# A nanobody against an IucA/IucC-like protein

Let's begin with a tryptophan. It sat on a helix of our target, and several side chains from the longest loop of the starting nanobody gathered around it. The target was an aerobactin siderophore biosynthesis IucA/IucC-like C-terminal domain-containing protein from Bacillaceae, possibly just one domain of it.

Here is the target: MKRVFEQIQNDHRIFVGSEYKDRSHYKVDELIKNKKMMKELLDIQKGRLDAPNLAITGLLFGKMYSVLTMGLFETMINHGIVIDASPENISIEMREKNVMNYMIDDSAVHKIADLSEDKIKEYVHTFITQHLQPLFQTVAQVSKCKTTHMRSIVSHNLHQRKYAIMKDQEDEWTETVFRWFTTHELFEENHRNPLHFKFRFYQAANGKETYVRRHCCMKYMLHDADKSKCCPTCPLIPDEERDDRIK

And here is the starting binder: QVQLVESGGGLVQAGGSLRLSCAASGSISKMLQMGWYRQAPGKQRELVAVIYRGGVTEYADSVEGRSTISSDNAKNTVYLQLSSLKPEDTAVYYCNAGKIGLRGGLTVLQYWGQGTQVTVSS

In silico complex, binder last:
């Protein structure tokens, strides 16, 4: 597993090992419960980003936090590993701008081969309902951004990655894990997955394909609100301009 | 059902090299992992090298630095290059693949080749 842990560190900023404990600045379970601590974190990120306000900072926090969600998703698909991402198991090291490293202990890492399907599903459900959703709620309360925007950006990133993996071939395992993260499959009747969204699929003139975001990530606000700085997936730009930007 | 067929074994003098091949009857791009194990007479089967779906490789300590595992998805083949061979490398070498199976619940299906003999003479 040593080289797998090096790969997920390099690809997803997920640091596995007790040697990383002293580098962490915040425990996620404490951030969820302590608005003053969350405010401190966001104030630091606002300063490092030179962001115009805390609401933009909060939304960009959510966008950057999708790195963890993508890491959990891709680690299952590519390495056959599920991580118990309960909020008590993850700590954050703050880096430049709003970049974050995610520190976990070895004991939170499990081979899929060693678990029942129900246990694997439980880890995914726990991450969504006990980690991601409550954390985004605390960010929204402190920063006055909307949880719907943060959640839709995370869901959009999952849709884009699933498409990139499957565009030329069937992949039943990737499809199954994607459904666990983004549909109501793991949720009881009348309960919604907070990552369940639909996105417009767009085919550009050059033959490239992408999902268009439902909500702008507001990164252009770091560039004097210059909308020429919007990404090709931004809902704020017209499709004619999108064609020029899709690589 | 996936079939795995090893080739490239044989007799080699100490210090020599071999390239083992494992041809799969189906797509290897969907395997969770593929690898090589070996078993000497009277010993337990032991891991030699593994390549994960994401391209990450791991090696047993006994072959680290003198072995390379690689895959060719277009040919559905996994390779093990062994160099600086020692008499202790004498064994039957087996290809292994693991695949996520979803029929009747989630499991990791294991597939094994019949093995190829490697003999290293002093």
């Amino acid at each position: 597993m040593k080289r797998v842990f090096e790969q997920i560190q390099n690809d997803h900023r997920i640091f596995v090992g007790s040697e990383y404990k002293d580098r962490s600045h915040y425990k996620v379970d404490e951030l969820i419960k302590n608005k003053k601590m969350m405010k401190e974190l966001l104030d630091i990120q606002k300063g490092r980003l030179d962001a115009p306000n805390l609401a933009i900072t909060g939304l960009l926090f959510g966008k950057m936090y999708s790195v963890l969600t993508m890491g959990l998703f891709e680690t299952m698909i590519n390495h056959g590993i599920v991580i118990d991402a309960s909020p008590e198991n993850i700590s954050i090291e703050m880096r430049e701008k709003n970049v974050m490293n995610y520190m976990i202990d070895d004991s939170a890492v499990h081979k899929i081969a060693d678990l029942s399907e129900d246990k694997i599903k439980e880890y995914v459900h726990t991450f969504i309902t006990q980690h991601l959703q409550p954390l985004f709620q605390t960010v929204a309360q402190v920063s006055k951004c909307k949880t719907t925007h943060m959640r839709s950006i995370v869901s959009h990133n999952l849709h884009q990655r699933k498409y990139a993996i499957m565009k030329d071939q069937e992949d039943e395992w990737t499809e199954t894990v994607f459904r666990w993260f983004t549909t109501h499959e793991l949720f009881e009747e009348n309960h919604r997955n907070p990552l369940h969204f639909k996105f417009r699929f767009y085919q550009a003139a050059n033959g490239k394909e992408t999902y268009v975001r439902r909500h702008c990530c507001m990164k252009y606000m770091l560039h004097d609100a210059d909308k020429s700085k919007c990404c090709p997936t931004c809902p704020l730009i017209p499709d004619e301009e999108r064609d020029d930007r899709i690589k | 059902q996936v079939q795995l067929v090893e080739s490239g074994g044989g007799l080699v003098q100490a210090g020599g090299s071999l390239r083992l091949s494992c041809a799969a009857s189906g797509s290897i791009s969907k395997m969770l992992q593929m690898g090589w194990y070996r078993q000497a007479p009277g010993k337990q089967r032991e891991l030699v090298a593994v390549i994960y779906r994401g391209g990450v490789t791991e090696y047993a300590d006994s072959v680290e630095g003198r072995s390379t595992i690689s895959s060719d998805n277009a040919k559905n083949t996994v390779y093990l290059q062994l160099s600086s061979l020692k008499p202790e490398d004498t064994a039957v070498y087996y290809c292994n693949a693991g695949k996520i199976g979803l029929r009747g619940g989630l499991t990791v299906l294991q597939y094994w080749g019949q093995g190829t003999q490697v003999t290293v003479s002093s």

Every structure and every change in binding you will meet was computed, and none was checked by experiment. Numbering runs sequentially along each chain, with no antibody scheme.

That tryptophan was the target's Trp173, met by the binder's CDR3. The binder's CDR2 lay against the target's N-terminus and the stretch around its Asn78. A script chose the edits, and each mutant was built on the current lead and compared with it.

## E58P and I100P

The binder's Glu58, in CDR2, hydrogen-bonded to the backbone of the target's Met1, Lys2 and Arg3, while its Ile100, in CDR3, rested on target Trp173. The E58P/I100P variant was predicted to lose a great deal of affinity.

No reliable bound structure emerged. Proline lacks glutamate's carboxylate and constrains the backbone, so either edit could have been responsible. The starting design remained the current lead.

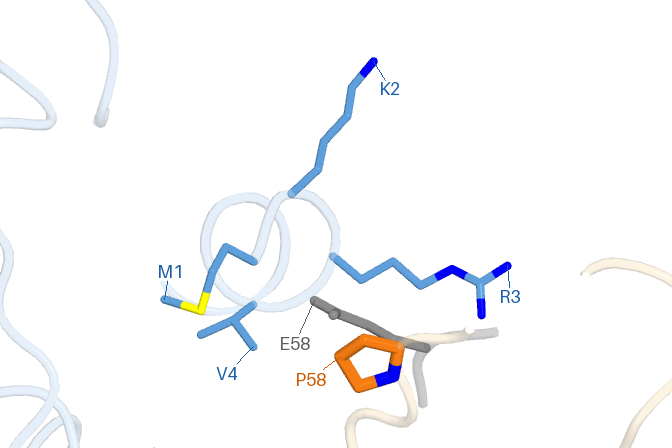
E58P beside target Met1, Lys2, Arg3 and Val4, with the old side chain gray, the new one orange and target residues blue, as in every close-up. The close-ups each come from a single predicted structure, whose polar contacts are dashed; a bond that most other predictions lack is treated as absent in the text.

## I100L

Here the binder's Ile100, the neighbor of target Trp173, changed alone. Introduced into this binder, I100L was a predicted setback for binding, and it was dropped.

The model could not place the complex with confidence. Leucine has the same atoms as isoleucine but branches farther from the backbone, so I suspect that shape mattered here beyond simple hydrophobicity.

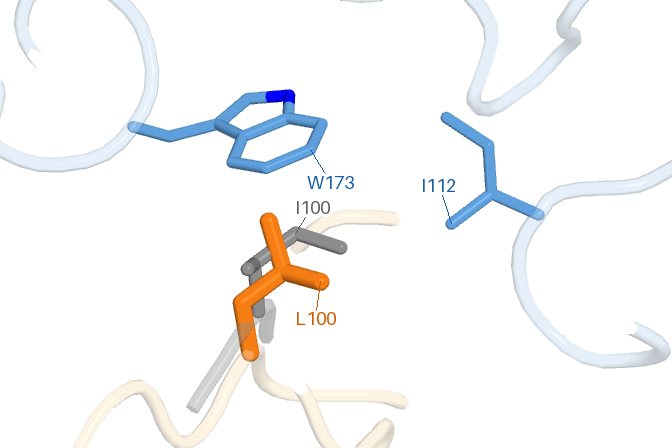
I100L with target Ile112 and Trp173.

## L102F and L106V

In the binder's CDR3, Leu102 lay against target Glu172, Trp173 and Thr176. Binder Leu106 touched target Glu117, Trp173 and Trp180, and its backbone hydrogen-bonded to Glu117. Together, L102F and L106V strengthened predicted binding, and both entered the current lead.

The new residues kept the same partners. Phenylalanine may have offered a broader face to Trp173, and valine may have fitted more neatly by the tryptophans, but this mutant could not divide the credit.

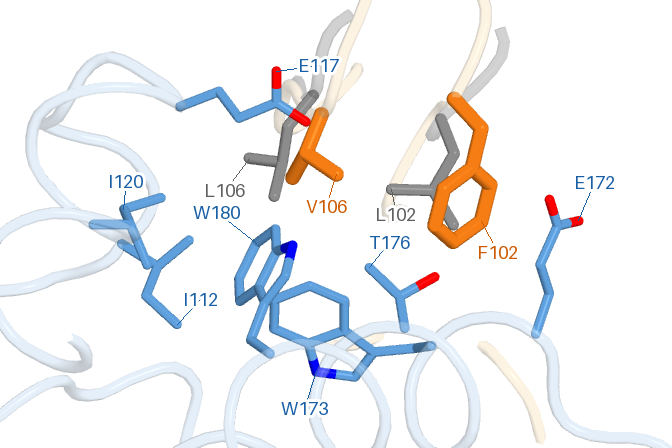
L102F and L106V among target Glu117, Glu172, Trp173, Thr176 and Trp180.

## L32I and V106I

The binder's Leu32, in CDR1, sat against target Gly80, and its Val106 adjoined target Glu117, Trp173 and Trp180. The L32I/V106I variant lost affinity in the prediction and was set aside.

Both isoleucines preserved the existing contacts, which therefore did not explain the loss. Extra bulk at 106 or altered branching at 32 might have spoiled the fit.

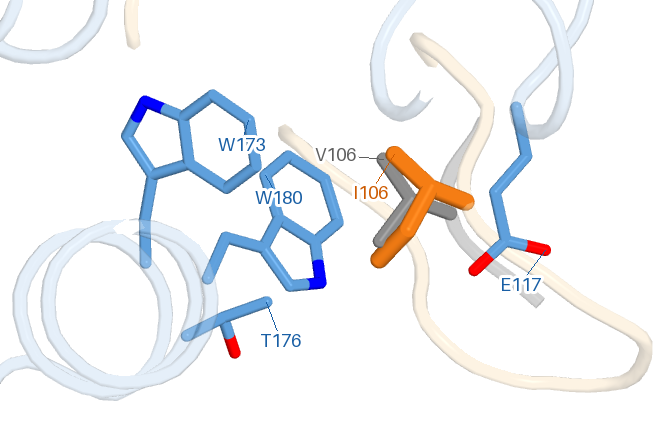
V106I near target Glu117, Trp173, Thr176 and Trp180.

## K30N and T57L

Now we move to the rim. In the current lead, binder Lys30 in CDR1 only grazed target Glu170, and binder Thr57 in CDR2 only grazed target Arg3. The pairing of K30N and T57L was a computed improvement for binding, and both were carried forward.

The new side chains stayed just as peripheral. The visible change was at binder Arg53, which gave up a hydrogen bond to target Thr174, formed one to the backbone of target Ile77, and settled against Trp173. The benefit may have been indirect, through the way the loops sat.

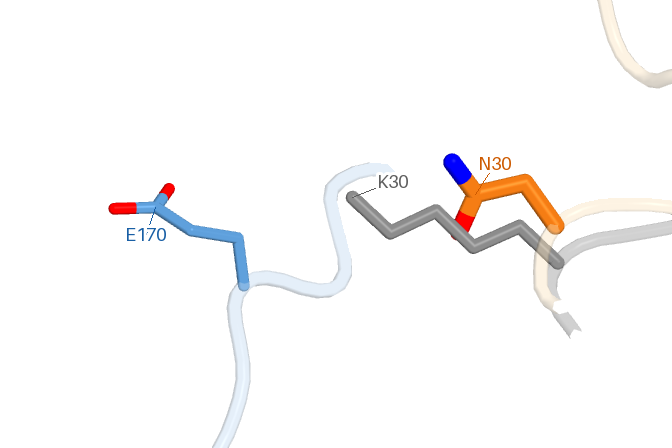
K30N next to target Glu170.

## L32F and L57F

Binder Leu32 contacted target Gly80, and binder Leu57 just brushed target Arg3. Making both aromatic, with L32F and L57F, greatly weakened modelled binding, so the leucines stayed.

Phe32 reached target His79 as well as Gly80, while Phe57 remained at the edge. However, binder Arg53 came away from Trp173, and binder Val56 from His79. One of the rings may have displaced CDR2. Notice that a side chain can gain a partner while its neighbors lose theirs.

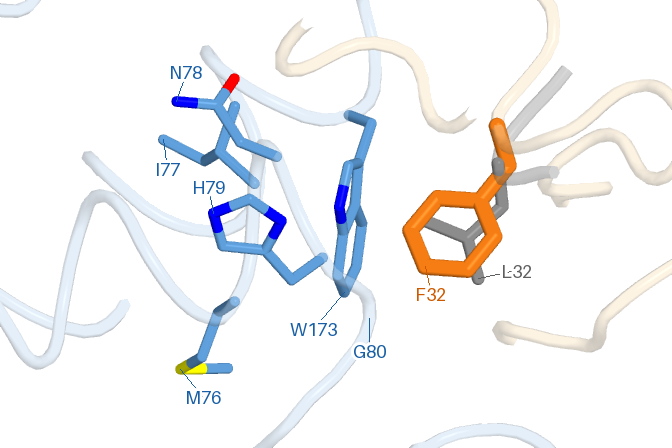
L32F with target Met76 through Gly80 and Trp173.

## Y52Q and E58D

In CDR2, binder Tyr52 leaned on target Val4 and His79, and binder Glu58 held the target's N-terminal backbone. The Y52Q/E58D variant was predicted to lose affinity heavily and was not kept.

Gln52 hydrogen-bonded to His79 but left Val4. Asp58 formed a salt bridge with target Arg3 but lost the backbone hydrogen bonds, probably because it was shorter. Binder Arg53 and Val56 again parted from Trp173 and His79, respectively. The new polar contacts apparently could not repay those losses.

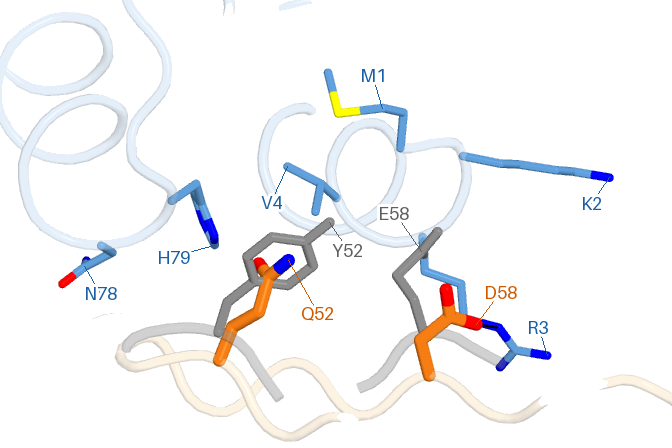
Y52Q and E58D facing target Met1 through Val4, Asn78 and His79.

## N30K and V106L

These edits restored starting residues. Binder Asn30 skimmed target Glu170, and binder Val106 sat by target Glu117, Trp173 and Trp180. Introduced together, N30K and V106L were a large predicted setback, and the current lead stood.

Both positions kept their partners. Binder Arg53 returned to target Thr174, leaving Ile77 and Trp173, and binder Phe102 picked up target Thr176. Since Leu57 and Phe102 were still present, at least one of Asn30 and Val106 seemed to matter in its own right.

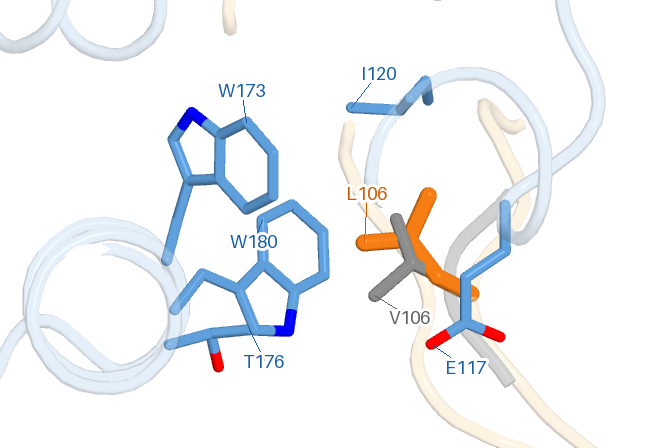
V106L among target Glu117, Ile120, Trp173, Thr176 and Trp180.

## V56K and G105P

The binder's Val56, in CDR2, nestled among target Arg3, Val4, Gln7 and His79. Its Gly105, in CDR3, hardly reached target Glu117. V56K with G105P sharply weakened computed binding, and neither was retained.

There was no dependable complex to inspect. Lysine would put a long, positive side chain in a snug spot near Arg3, and proline could forbid a turn that glycine allowed. Either might have been enough.

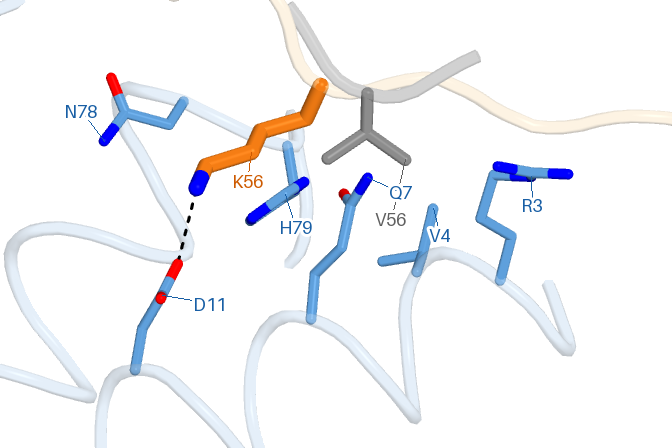
V56K with target Arg3, Val4, Gln7, Asp11, Asn78 and His79.

## R53I and F102L

Binder Arg53, in CDR2, formed a salt bridge with target Asp171, hydrogen-bonded to the Ile77 backbone and lay against Asn78 and Trp173. Binder Phe102 covered target Glu172 and Trp173. The R53I/F102L variant lost much of its predicted affinity and was discarded.

Its position on the target was uncertain. Leu102 had been compatible with a bound structure at the start, so my suspicion fell mainly on Ile53, which could offer neither charge nor side-chain hydrogen bonds.

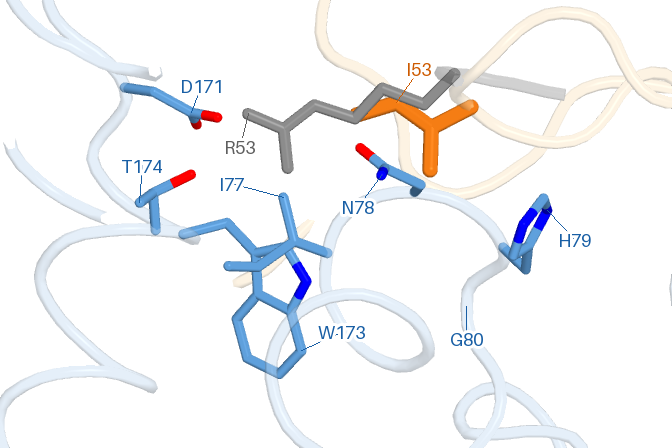
R53I beside target Ile77, Asn78, Asp171, Trp173 and Thr174.

## L32W and R53D

Binder Leu32 rested on target Gly80, close to where binder Arg53 paired with target Asp171. Introduced into the current lead, L32W and R53D were a severe setback for modelled binding, and went no further.

Again the model gave no trustworthy arrangement. Aspartate would face Asp171 with a like charge, and tryptophan might crowd the surface at Gly80.

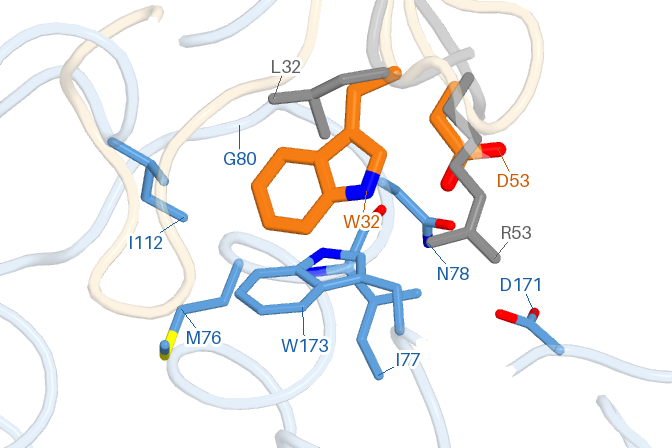
L32W and R53D, laid onto the earlier design's pose, near target Asn78, Gly80, Asp171 and Trp173.

## I100V

Let's return to binder Ile100 and its contact with target Trp173. Trimming it with I100V left predicted binding about as it was, and the current lead kept isoleucine.

Val100 still touched Trp173. Valine, like isoleucine and unlike leucine or proline, branches at the beta carbon, which may be what this position needed. Meanwhile, binder Arg53 traded its Ile77 hydrogen bond for one to target Thr174 and left Trp173 at no clear cost, so that rearrangement alone probably did not explain the earlier outcomes.

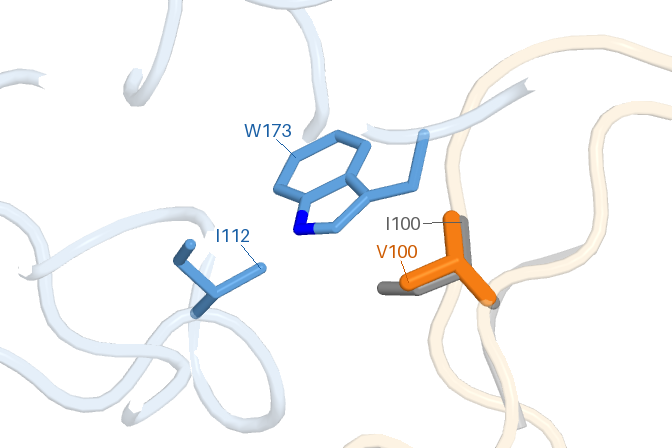
I100V with target Ile112 and Trp173.

## R53K

This time binder Arg53, which linked target Ile77, Asn78, Asp171 and Trp173, changed by itself. The R53K variant was predicted to lose affinity, so arginine stayed.

Lys53 preserved the salt bridge to Asp171 and none of the other contacts. Charge was apparently only part of the job, since arginine's flat guanidinium group can also pack against neighbors and donate hydrogen bonds in several directions.

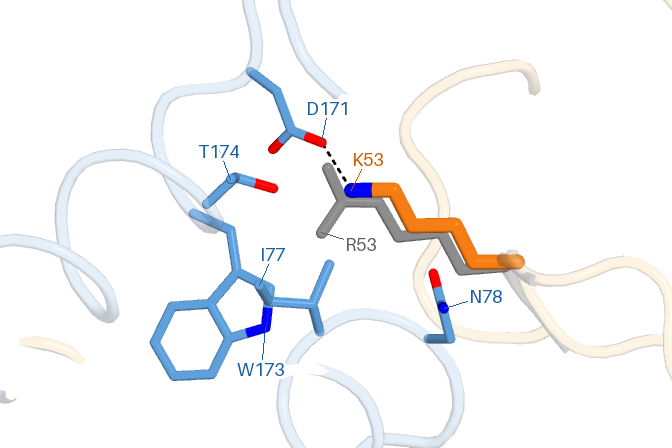
R53K among target Ile77, Asn78, Asp171, Trp173 and Thr174.

## F102N

Binder Phe102 lay across target Glu172 and Trp173. Introduced alone, F102N was a major setback for computed binding and was not adopted.

Asn102 made only a glancing contact with Glu172 and no longer reached Trp173. A small polar amide presumably could not replace the nonpolar surface that phenylalanine, or leucine before it, had supplied.

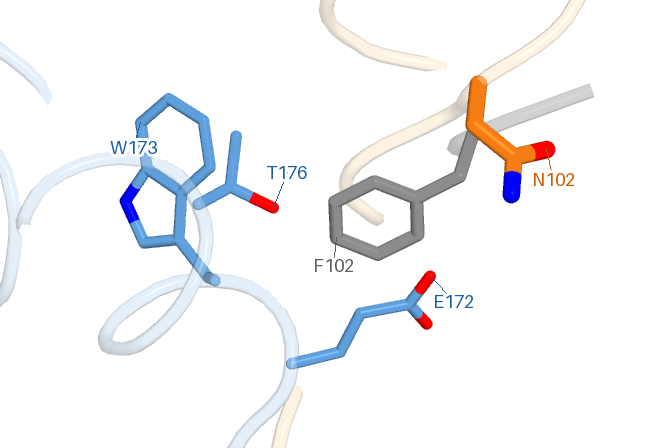
F102N facing target Glu172, Trp173 and Thr176.

## G98L

Binder Gly98, at the base of CDR3, had no consistent contact with the target. G98L strengthened predicted binding and joined the current lead.

Leu98 merely brushed target Ala113, which hardly explained the gain. Replacing a flexible glycine may have steadied the loop in its bound shape.

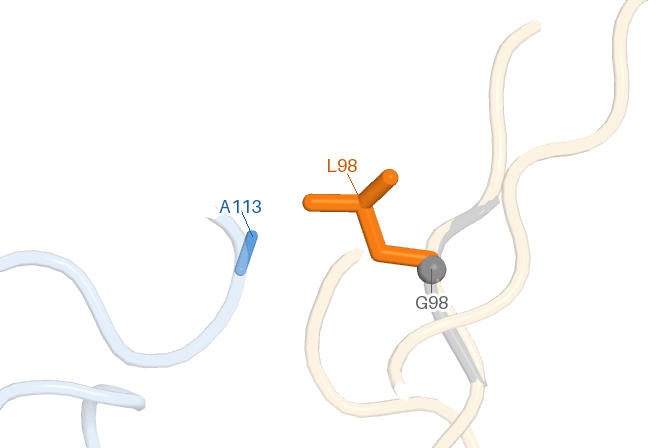
G98L near target Ala113.

## What the target asks of a binder

That mutant was the best overall, carrying K30N, T57L, G98L, L102F and L106V. It was predicted to bind far better than the starting design, with a confidently modelled interface.

Here is its sequence: QVQLVESGGGLVQAGGSLRLSCAASGSISNMLQMGWYRQAPGKQRELVAVIYRGGVLEYADSVEGRSTISSDNAKNTVYLQLSSLKPEDTAVYYCNALKIGFRGGVTVLQYWGQGTQVTVSS

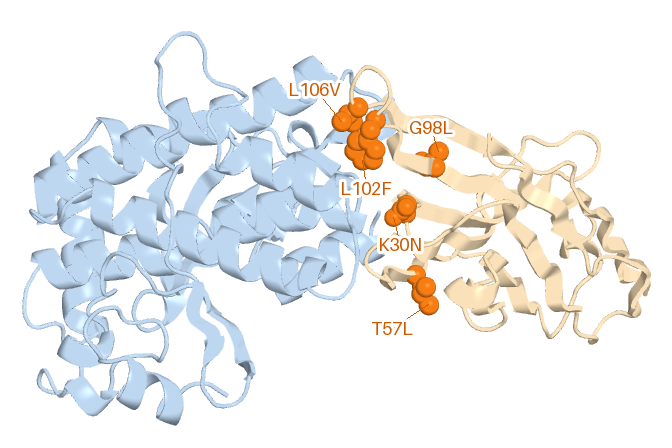
The whole final complex, with the target pale blue, the binder pale orange and the side chains that differ from the start as orange spheres.

So what did the predictions favor? Around target Trp173, they favored a hydrophobic CDR3, with isoleucine or valine at binder position 100, phenylalanine at 102 and compact valine at 106. In CDR2, they favored Arg53 for target Asp171 and Asn78, Tyr52 and Val56 against target Val4, and Glu58 to reach the N-terminal backbone. Binder Leu32 was preferred at target Gly80, and Asn30, Leu57 and Leu98 at the margins. Binder Gly54, Glu64 and Val108 also made contacts but were never varied. Several of these preferences rested on paired edits alone.

The predictions argued most directly against leucine at binder position 100, lysine at 53 and asparagine at 102. With less certainty, they discouraged prolines in these loops, aromatic bulk at 32 or 57, larger residues at 106, glutamine at 52, lysine at 56, a shorter acid at 58, and any loss of the positive charge facing target Asp171.